Mutating a minibinder against the heme-degrading monooxygenase HmoB

Target, HmoB from Oceanobacillus (possibly a single domain of it): MKAYMTSGTIDYLLKMEEKYKAIDFFFIISSEGAIAFYEGTSEKVFASGREFDVLKSVGNIQEHGYVIMNHIPVSEDSHATFEYRMKHSSSGIETMSGFQAMRLLKQTDSNMFVVFTQWASKDDFNNWTQSDHFKQAHKEQQAKKPGYIMERPFIITGTMYEEDN

Starting minibinder, 89 residues: MDRERRRELEEELAYLREKIESDDDPFNAYRYMAVARPYFEQFAPGRLDLFREYERRMNRPYDDEEEMVRVVLEVAREFAREVLRIIRE

The two are predicted to dock like this:
């Protein structure tokens, strides 16, 4: 199963929804611009952007909420171990109040993994970060960085775009 | 603390500058701006108007994807050259 993201201005990205009515797009507003996201077996409709393999899927992505996308570069020799650990996670994130969805994404032709999580509110995410469940998840997300790659882990946060806002 | 933070931001900006030169993904342009914002706010506040001008140029309306991709990357590449000059001051 595939997922796709592209970045742009929200006004432009909303035009994609009109152009591709068969695709369920999600739009995320961040301090770094807007992100359009969709998943499934549809071919890539974005002219640019990122393509991912969906390695784990928990819950249903909602059209509201707070989104965290944790970008974790993992050395090539650790990909299989990292994927296995994340798929068999004992963190219990799905039991946390306000949890809505999680996706483990692997960017194609890249060392980058993205852990996508969606919460009913920013406060729900903050409560998660203070929990023992989070400590276990943080430990599981530790990865051997590629020694020859300068890319650093980073987090993108955002809020789901709601049309009637 | 400030010295280390400044160096970390400058290193990230250098990495992302290479990415936007070699890659046609607007994601890298927006990542560049995201890292540049705290750099300007904390270490070059006298140049914050420059940052906001380039941010405005990127966030204009676009009619099609090819135009958006081209302009966003061109603006980010131009801004990255300006930022490099500021860092070397």
């Amino acid at each position: 199963m595939k997922a796709y993201m592209t970045s742009g201005t929200i006004d432009y990205l909303l035009k994609m929804e009109e152009k591709y009515k068969a695709i369920d797009f999600f739009f995320i507003i961040s301090s770094e611009g807007a992100i359009a996201f969709y998943e499934g077996t549809s071919e890539k409709v974005f002219a640019s952007g990122r393509e991912f393999d969906v390695l784990k899927s928990v819950g249903n992505i909602q059209e509201h909420g707070y989104v965290i996308m944790n970008h974790i570069p993992v050395s090539e020799d650790s990909h299989a171990t990292f994927e296995y650990r994340m798929k068999h996670s004992s963190s219990g994130i799905e039991t946390m109040s306000g949890f809505q969805a999680m996706r483990l994404l692997k960017q194609t032709d890249s060392n980058m993994f993205v852990v996508f999580t969606q919460w009913a509110s920013k406060d729900d995410f903050n409560n998660w970060t203070q929990s023992d469940h989070f400590k276990q998840a943080h430990k599981e997300q530790q990865a051997k960085k590629p020694g020859y790659i300068m890319e650093r882990p980073f987090i993108i946060t955002g809020t789901m775009y709601e049309e009637d806002n | 603390m400030d010295r280390e933070r400044r160096r970390e931001l400058e290193e990230e900006l250098a990495y992302l500058r290479e990415k936007i030169e070699s890659d046609d993904d607007p994601f890298n342009a927006y990542r560049y701006m995201a890292v540049a914002r705290p750099y300007f706010e904390q270490f070059a506040p006298g140049r914050l108007d420059l940052f906001r001008e380039y941010e405005r140029r990127m966030n204009r309306p676009y009619d099609d994807e090819e135009e958006m991709v081209r302009v966003v990357l061109e603006v980010a590449r131009e801004f990255a050259r300006e930022v490099l000059r500021i860092i070397r001051e």

The site on HmoB comprised strand residues (Thr6 to Gly8, Arg50, His71, Phe154, Ile156), helix residues (Tyr12, Lys15, Met16) and loop residues (Thr9, Ser30 to Gly33, Val45 to Gly49, Glu151, Arg152). The binder faced it with helices 1, 2 and 4 and two loops. All structures and binding effects here were computed, not measured, and may be mistaken. Each mutant was made from the template, the best design up to that point, and compared with it. Mutations always refer to the binder.

The first mutant was Glu65Ser, in helix 4. The glutamate lay against target Tyr12, Phe46 and Ala47 and hydrogen-bonded to the Ala47 backbone. Predicted binding was greatly reduced. Ser65 kept only the Tyr12 contact, and a new hydrogen bond from the backbone of binder Asp24 to target Ser48 did not compensate. Serine was probably too short to reach the loop that glutamate had held.

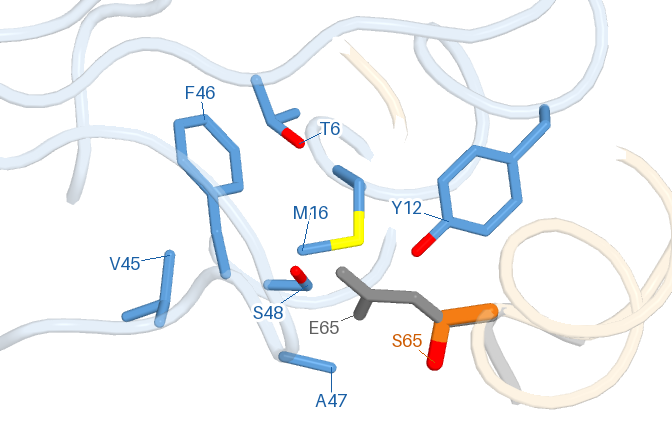
Glu65Ser near Tyr12, Phe46 and Ala47, with the old side chain in gray, the new one in orange and target residues in blue. In every panel, a dashed line is a polar contact in that particular model; the text counts only contacts that most of the models share.

Tyr15His changed a helix 1 residue that rested on target Glu151. Predicted binding was essentially unchanged, and the template was kept. His15 leaned on the same glutamate, suggesting that a smaller polar ring could serve about equally well.

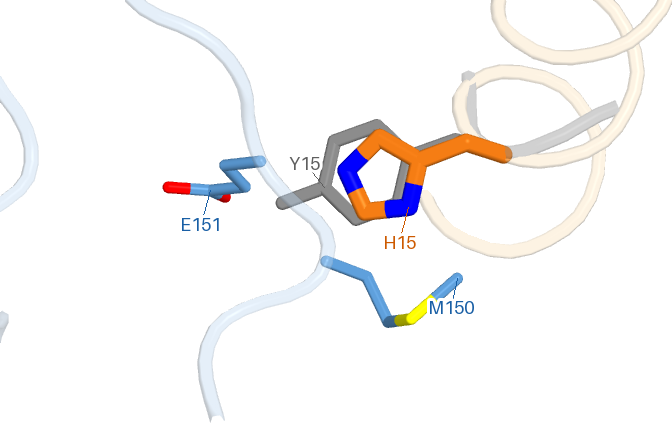
Tyr15His beside target Met150 and Glu151.

Also in helix 1, Glu11Arg reversed the charge of a residue that formed a salt bridge with target Arg152. Predicted affinity hardly moved. Arg11 had no lasting contact with the target, so the bridge appeared to be dispensable, as ion pairs exposed to water often are.

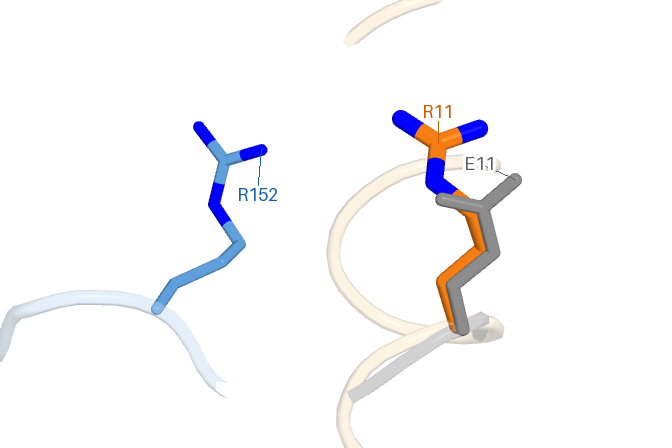
Glu11Arg with target Arg152.

Glu65Trp put a large aromatic ring in place of the glutamate that met target Tyr12, Phe46 and Ala47. Predicted affinity decreased sharply. The complex could not be modelled reliably, leaving the new contacts unknown. Tryptophan may have been too bulky, and it could not accept a hydrogen bond as a carboxylate does.

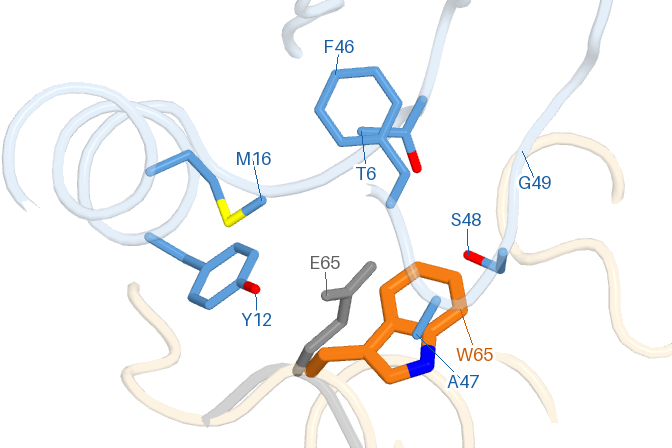
Glu65Trp laid onto the template's pose, near target Tyr12, Met16 and Phe46 to Gly49.

In helix 2, Arg31 lay against target Phe154, and the next mutant was Arg31Tyr. The result was a large reduction in predicted binding. No trustworthy placement of the binder emerged. A tyrosine beside a phenylalanine might seem a natural pairing, but the rigid ring may not have fitted where a flexible arginine could bend.

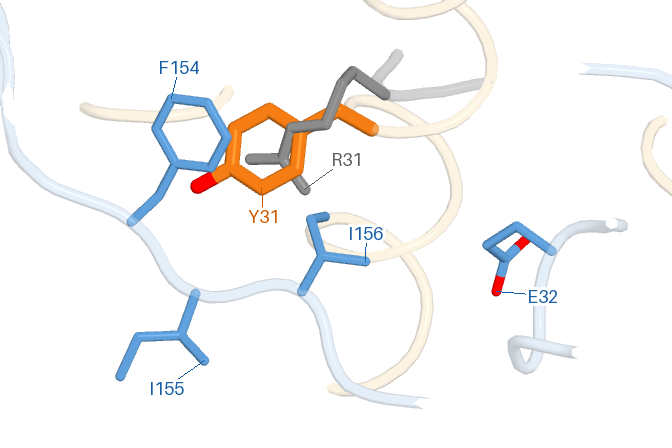
Arg31Tyr with target Glu32 and Phe154 to Ile156.

Arg31Ile replaced the same neighbor of target Phe154 with a compact, branched side chain. Predicted binding stayed about level, and the mutation was not carried forward. Ile31 touched target Glu32 instead, while binder Tyr15 lost its contact with target Glu151. Neither the positive charge nor the Phe154 contact seemed essential at position 31, which pointed to size or shape as tyrosine's problem.

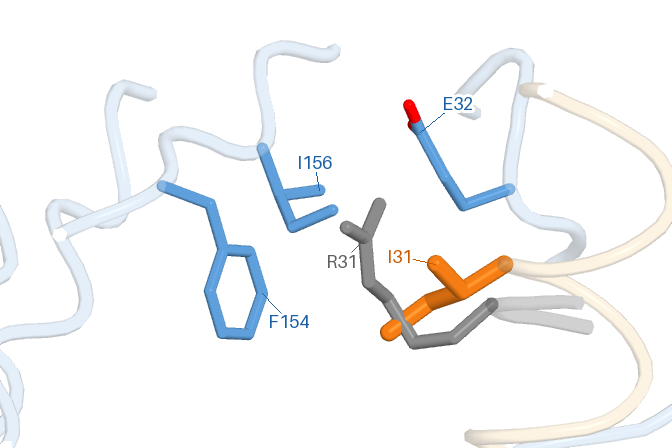
Arg31Ile with target Glu32, Phe154 and Ile156.

Glu65Leu substituted a medium-sized hydrocarbon for the glutamate bonded to the target's Ala47 backbone. Predicted affinity fell steeply. The model gave no dependable binding geometry. With small, medium and large replacements all faring badly, size alone was an unlikely explanation. The position probably needed glutamate's combination of reach and a hydrogen-bond acceptor at the tip.

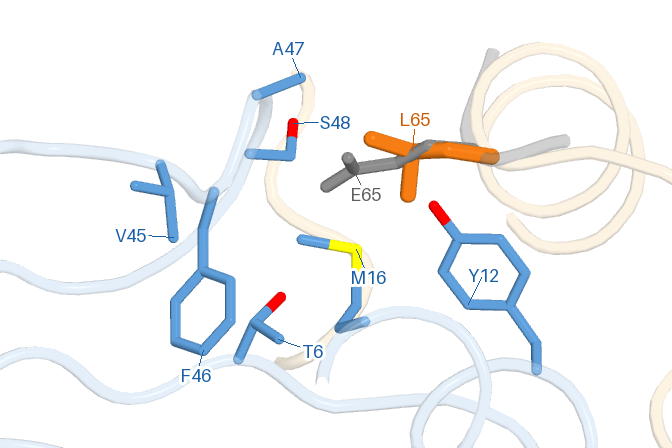
Glu65Leu near target Tyr12, Met16, Phe46 and Ala47.

Met58His altered a helix 3 residue that only grazed target Thr9. Predicted binding was reduced. His58 made no persistent target contact, and the hydrogen bond from the backbone of binder Tyr62 to target Lys15 disappeared. The methionine may have helped support the loop carrying Tyr62, an indirect role that its faint target contact would not reveal.

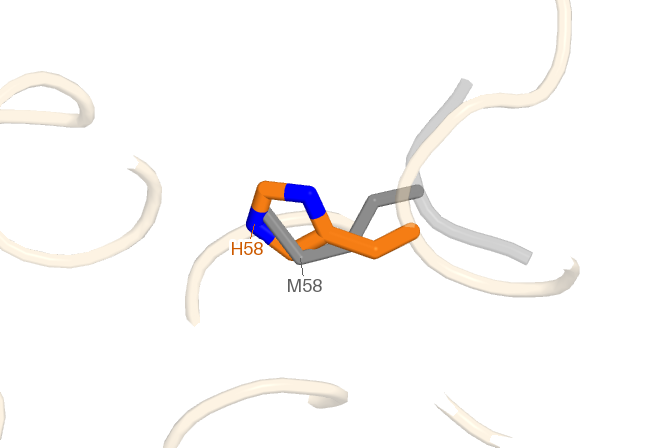
Met58His, with no target residue near enough to be drawn.

Asp24Glu lengthened an acidic residue in the loop before helix 2, where the aspartate brushed target Ser48. There was no appreciable change in predicted affinity. Glu24 brushed the same serine, and the extra methylene apparently found nothing more to engage.

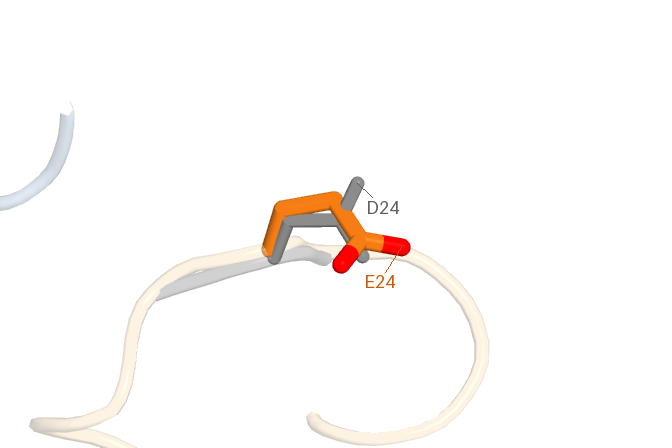
Asp24Glu, with no target residue within drawing range.

Tyr30, in helix 2, lay across target Ser7, Gly8, Glu32 and Gly33. With Tyr30Lys, predicted affinity decreased. Lys30 made only glancing contact with Ser7 and Glu32, and binder Tyr62 lost its backbone hydrogen bond to target Lys15. Glycines leave the backbone exposed as a fairly flat surface, which a broad ring probably covered better than a thin chain. The lysine formed no salt bridge with Glu32 despite their opposite charges.

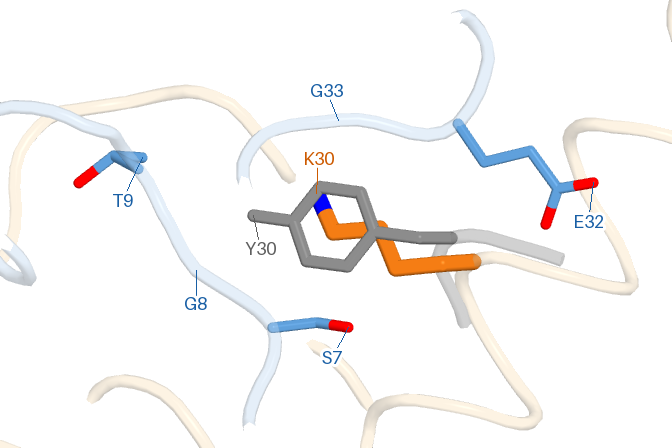
Tyr30Lys over target Ser7, Gly8, Thr9, Glu32 and Gly33.

Asp23Thr changed a loop residue that had no stable contact with the target. Predicted binding was strongly reduced. The mutant could not be placed on HmoB with confidence, and the contacts offered no explanation. One possibility was that the aspartate helped shape the binder's own loop, and that a neutral, branched threonine disturbed it.

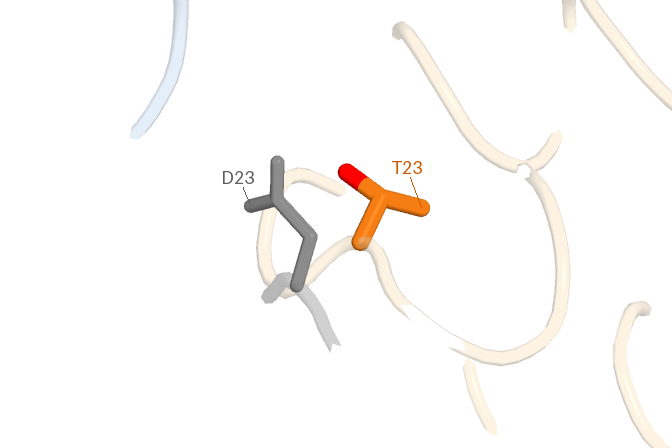
Asp23Thr laid onto the template's pose, with no target residue close enough to show.

Tyr30Arg exchanged the ring over target Ser7, Gly8, Glu32 and Gly33 for a long chain with a flat, charged tip. This reduced predicted binding. Arg30 retained only Ser7. Binder Asp25 came away from target Gly49, and binder Tyr62 from both Thr9 and Lys15 of the target. These distant losses suggested that the tyrosine helped seat the whole binder.

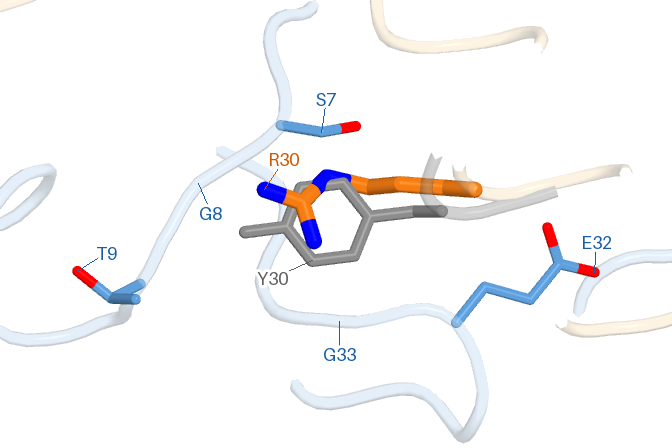
Tyr30Arg with target Ser7 to Thr9, Glu32 and Gly33.

Tyr30His placed a smaller aromatic ring over that same glycine-rich patch of the target. A large decrease in predicted affinity followed. His30 touched only target Ser7. Binder Pro26 gained a contact with target Ser48, but the bond between binder Tyr62 and target Lys15 was again lost. Aromatic character alone seemed insufficient, since histidine, like lysine and arginine, failed to span the patch. The contacts did not show why it fared worst of the three.

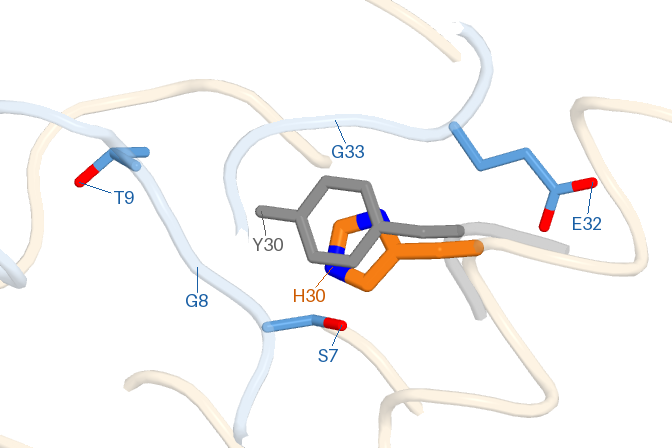
Tyr30His facing target Ser7, Gly8, Thr9, Glu32 and Gly33.

Asp24Pro put a proline at the loop position that lightly touched target Ser48. Predicted binding was improved, and this mutant became the template. Pro24 itself had no regular target contact, but its neighbors changed. Binder Asp25 went from simply resting on target Gly49 to hydrogen-bonding with its backbone, and binder Pro26 settled against target Ser7. Proline restricts backbone rotation, so it may have held the loop in a shape suited to the site, which the earlier glutamate could not do.

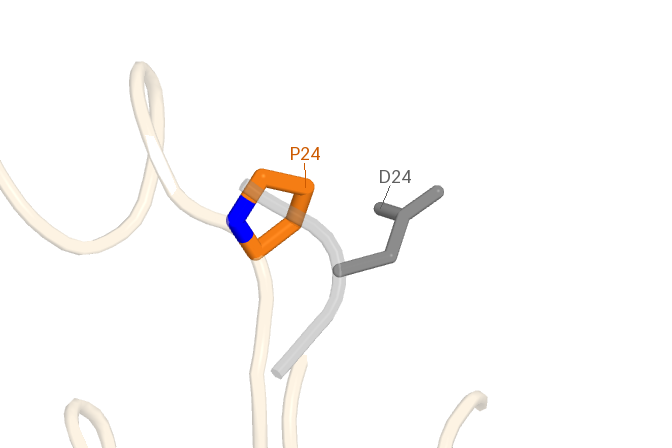
Asp24Pro, with no target residue lying close enough to appear.

On the Asp24Pro template, Met33Phe changed a helix 2 residue with no consistent target contact. Predicted binding was much the same, so the methionine stayed. Phe33 did not engage the target either. A salt bridge appeared between binder Arg31 and target Glu32, without evident benefit.

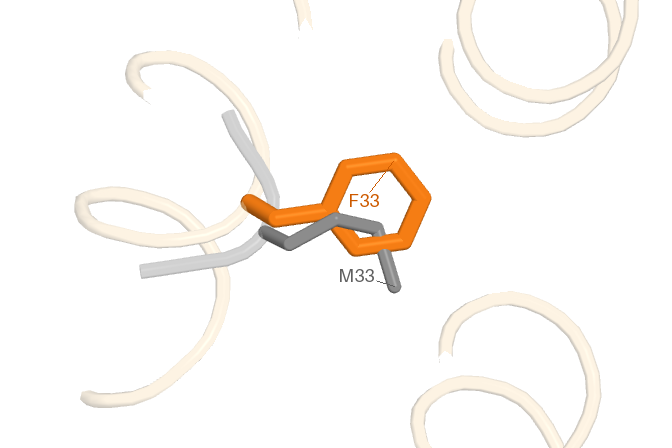
Met33Phe, shown without target residues because none is near enough.

Ala34Gln, also made on the Asp24Pro template, extended a helix 2 residue whose methyl group touched target Glu32. Predicted affinity increased, and the mutation was retained. Gln34 kept that contact and added hydrogen bonds to target Ser30 and the Glu32 backbone, while binder Phe27 gained contact with target His71. Glutamine's neutral amide can both donate and accept hydrogen bonds, and it probably reached polar groups that alanine had left unused.

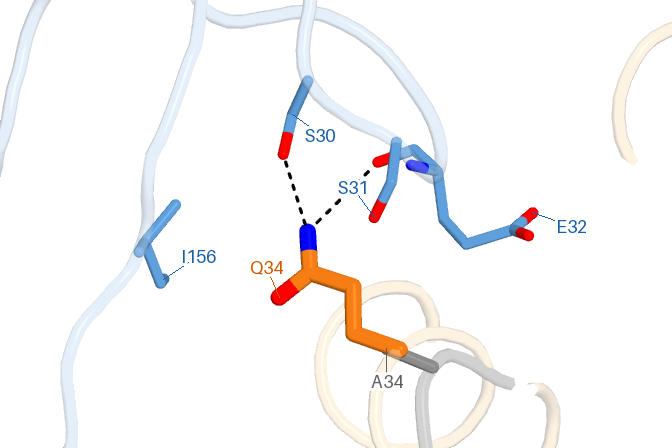
Ala34Gln beside target Ser30, Ser31, Glu32 and Ile156.

The best design overall was Asp24Pro/Ala34Gln, with predicted binding greatly improved over the start and a confidently modelled interface.

Final sequence: MDRERRRELEEELAYLREKIESDPDPFNAYRYMQVARPYFEQFAPGRLDLFREYERRMNRPYDDEEEMVRVVLEVAREFAREVLRIIRE

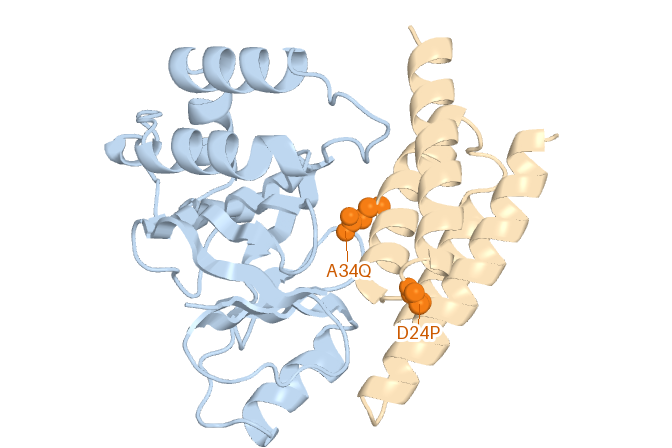
The whole final complex, with the target in pale blue, the binder in pale orange and the side chains changed from the start as orange spheres.

The predictions favored a binder that gripped HmoB through helix 2 and the start of helix 4. Position 30 was best served by tyrosine's broad ring over target Ser7, Gly8, Glu32 and Gly33, and position 65 by a glutamate that reached past target Tyr12 to the Ala47 backbone. Glutamine at 34 supplied hydrogen bonds to the target's Ser30 to Glu32 loop, and proline at 24 appeared to position binder Asp25 and Pro26. Binder Phe27 (against target Arg50, His71, Phe154 and Ile156), Tyr62 (against Thr9 and Lys15) and Met68 (against Gly8 and Tyr12) also contributed contacts, although none was mutated.

Binder positions 11, 15 and 33 tolerated the substitutions tried, and position 31 accepted isoleucine in place of arginine. The predictions argued against serine, leucine or tryptophan at 65, basic residues or histidine at 30, and tyrosine at 31. They also favored keeping binder Asp23 and Met58, where substitution reduced predicted binding even though the original residues had little or no contact with the target.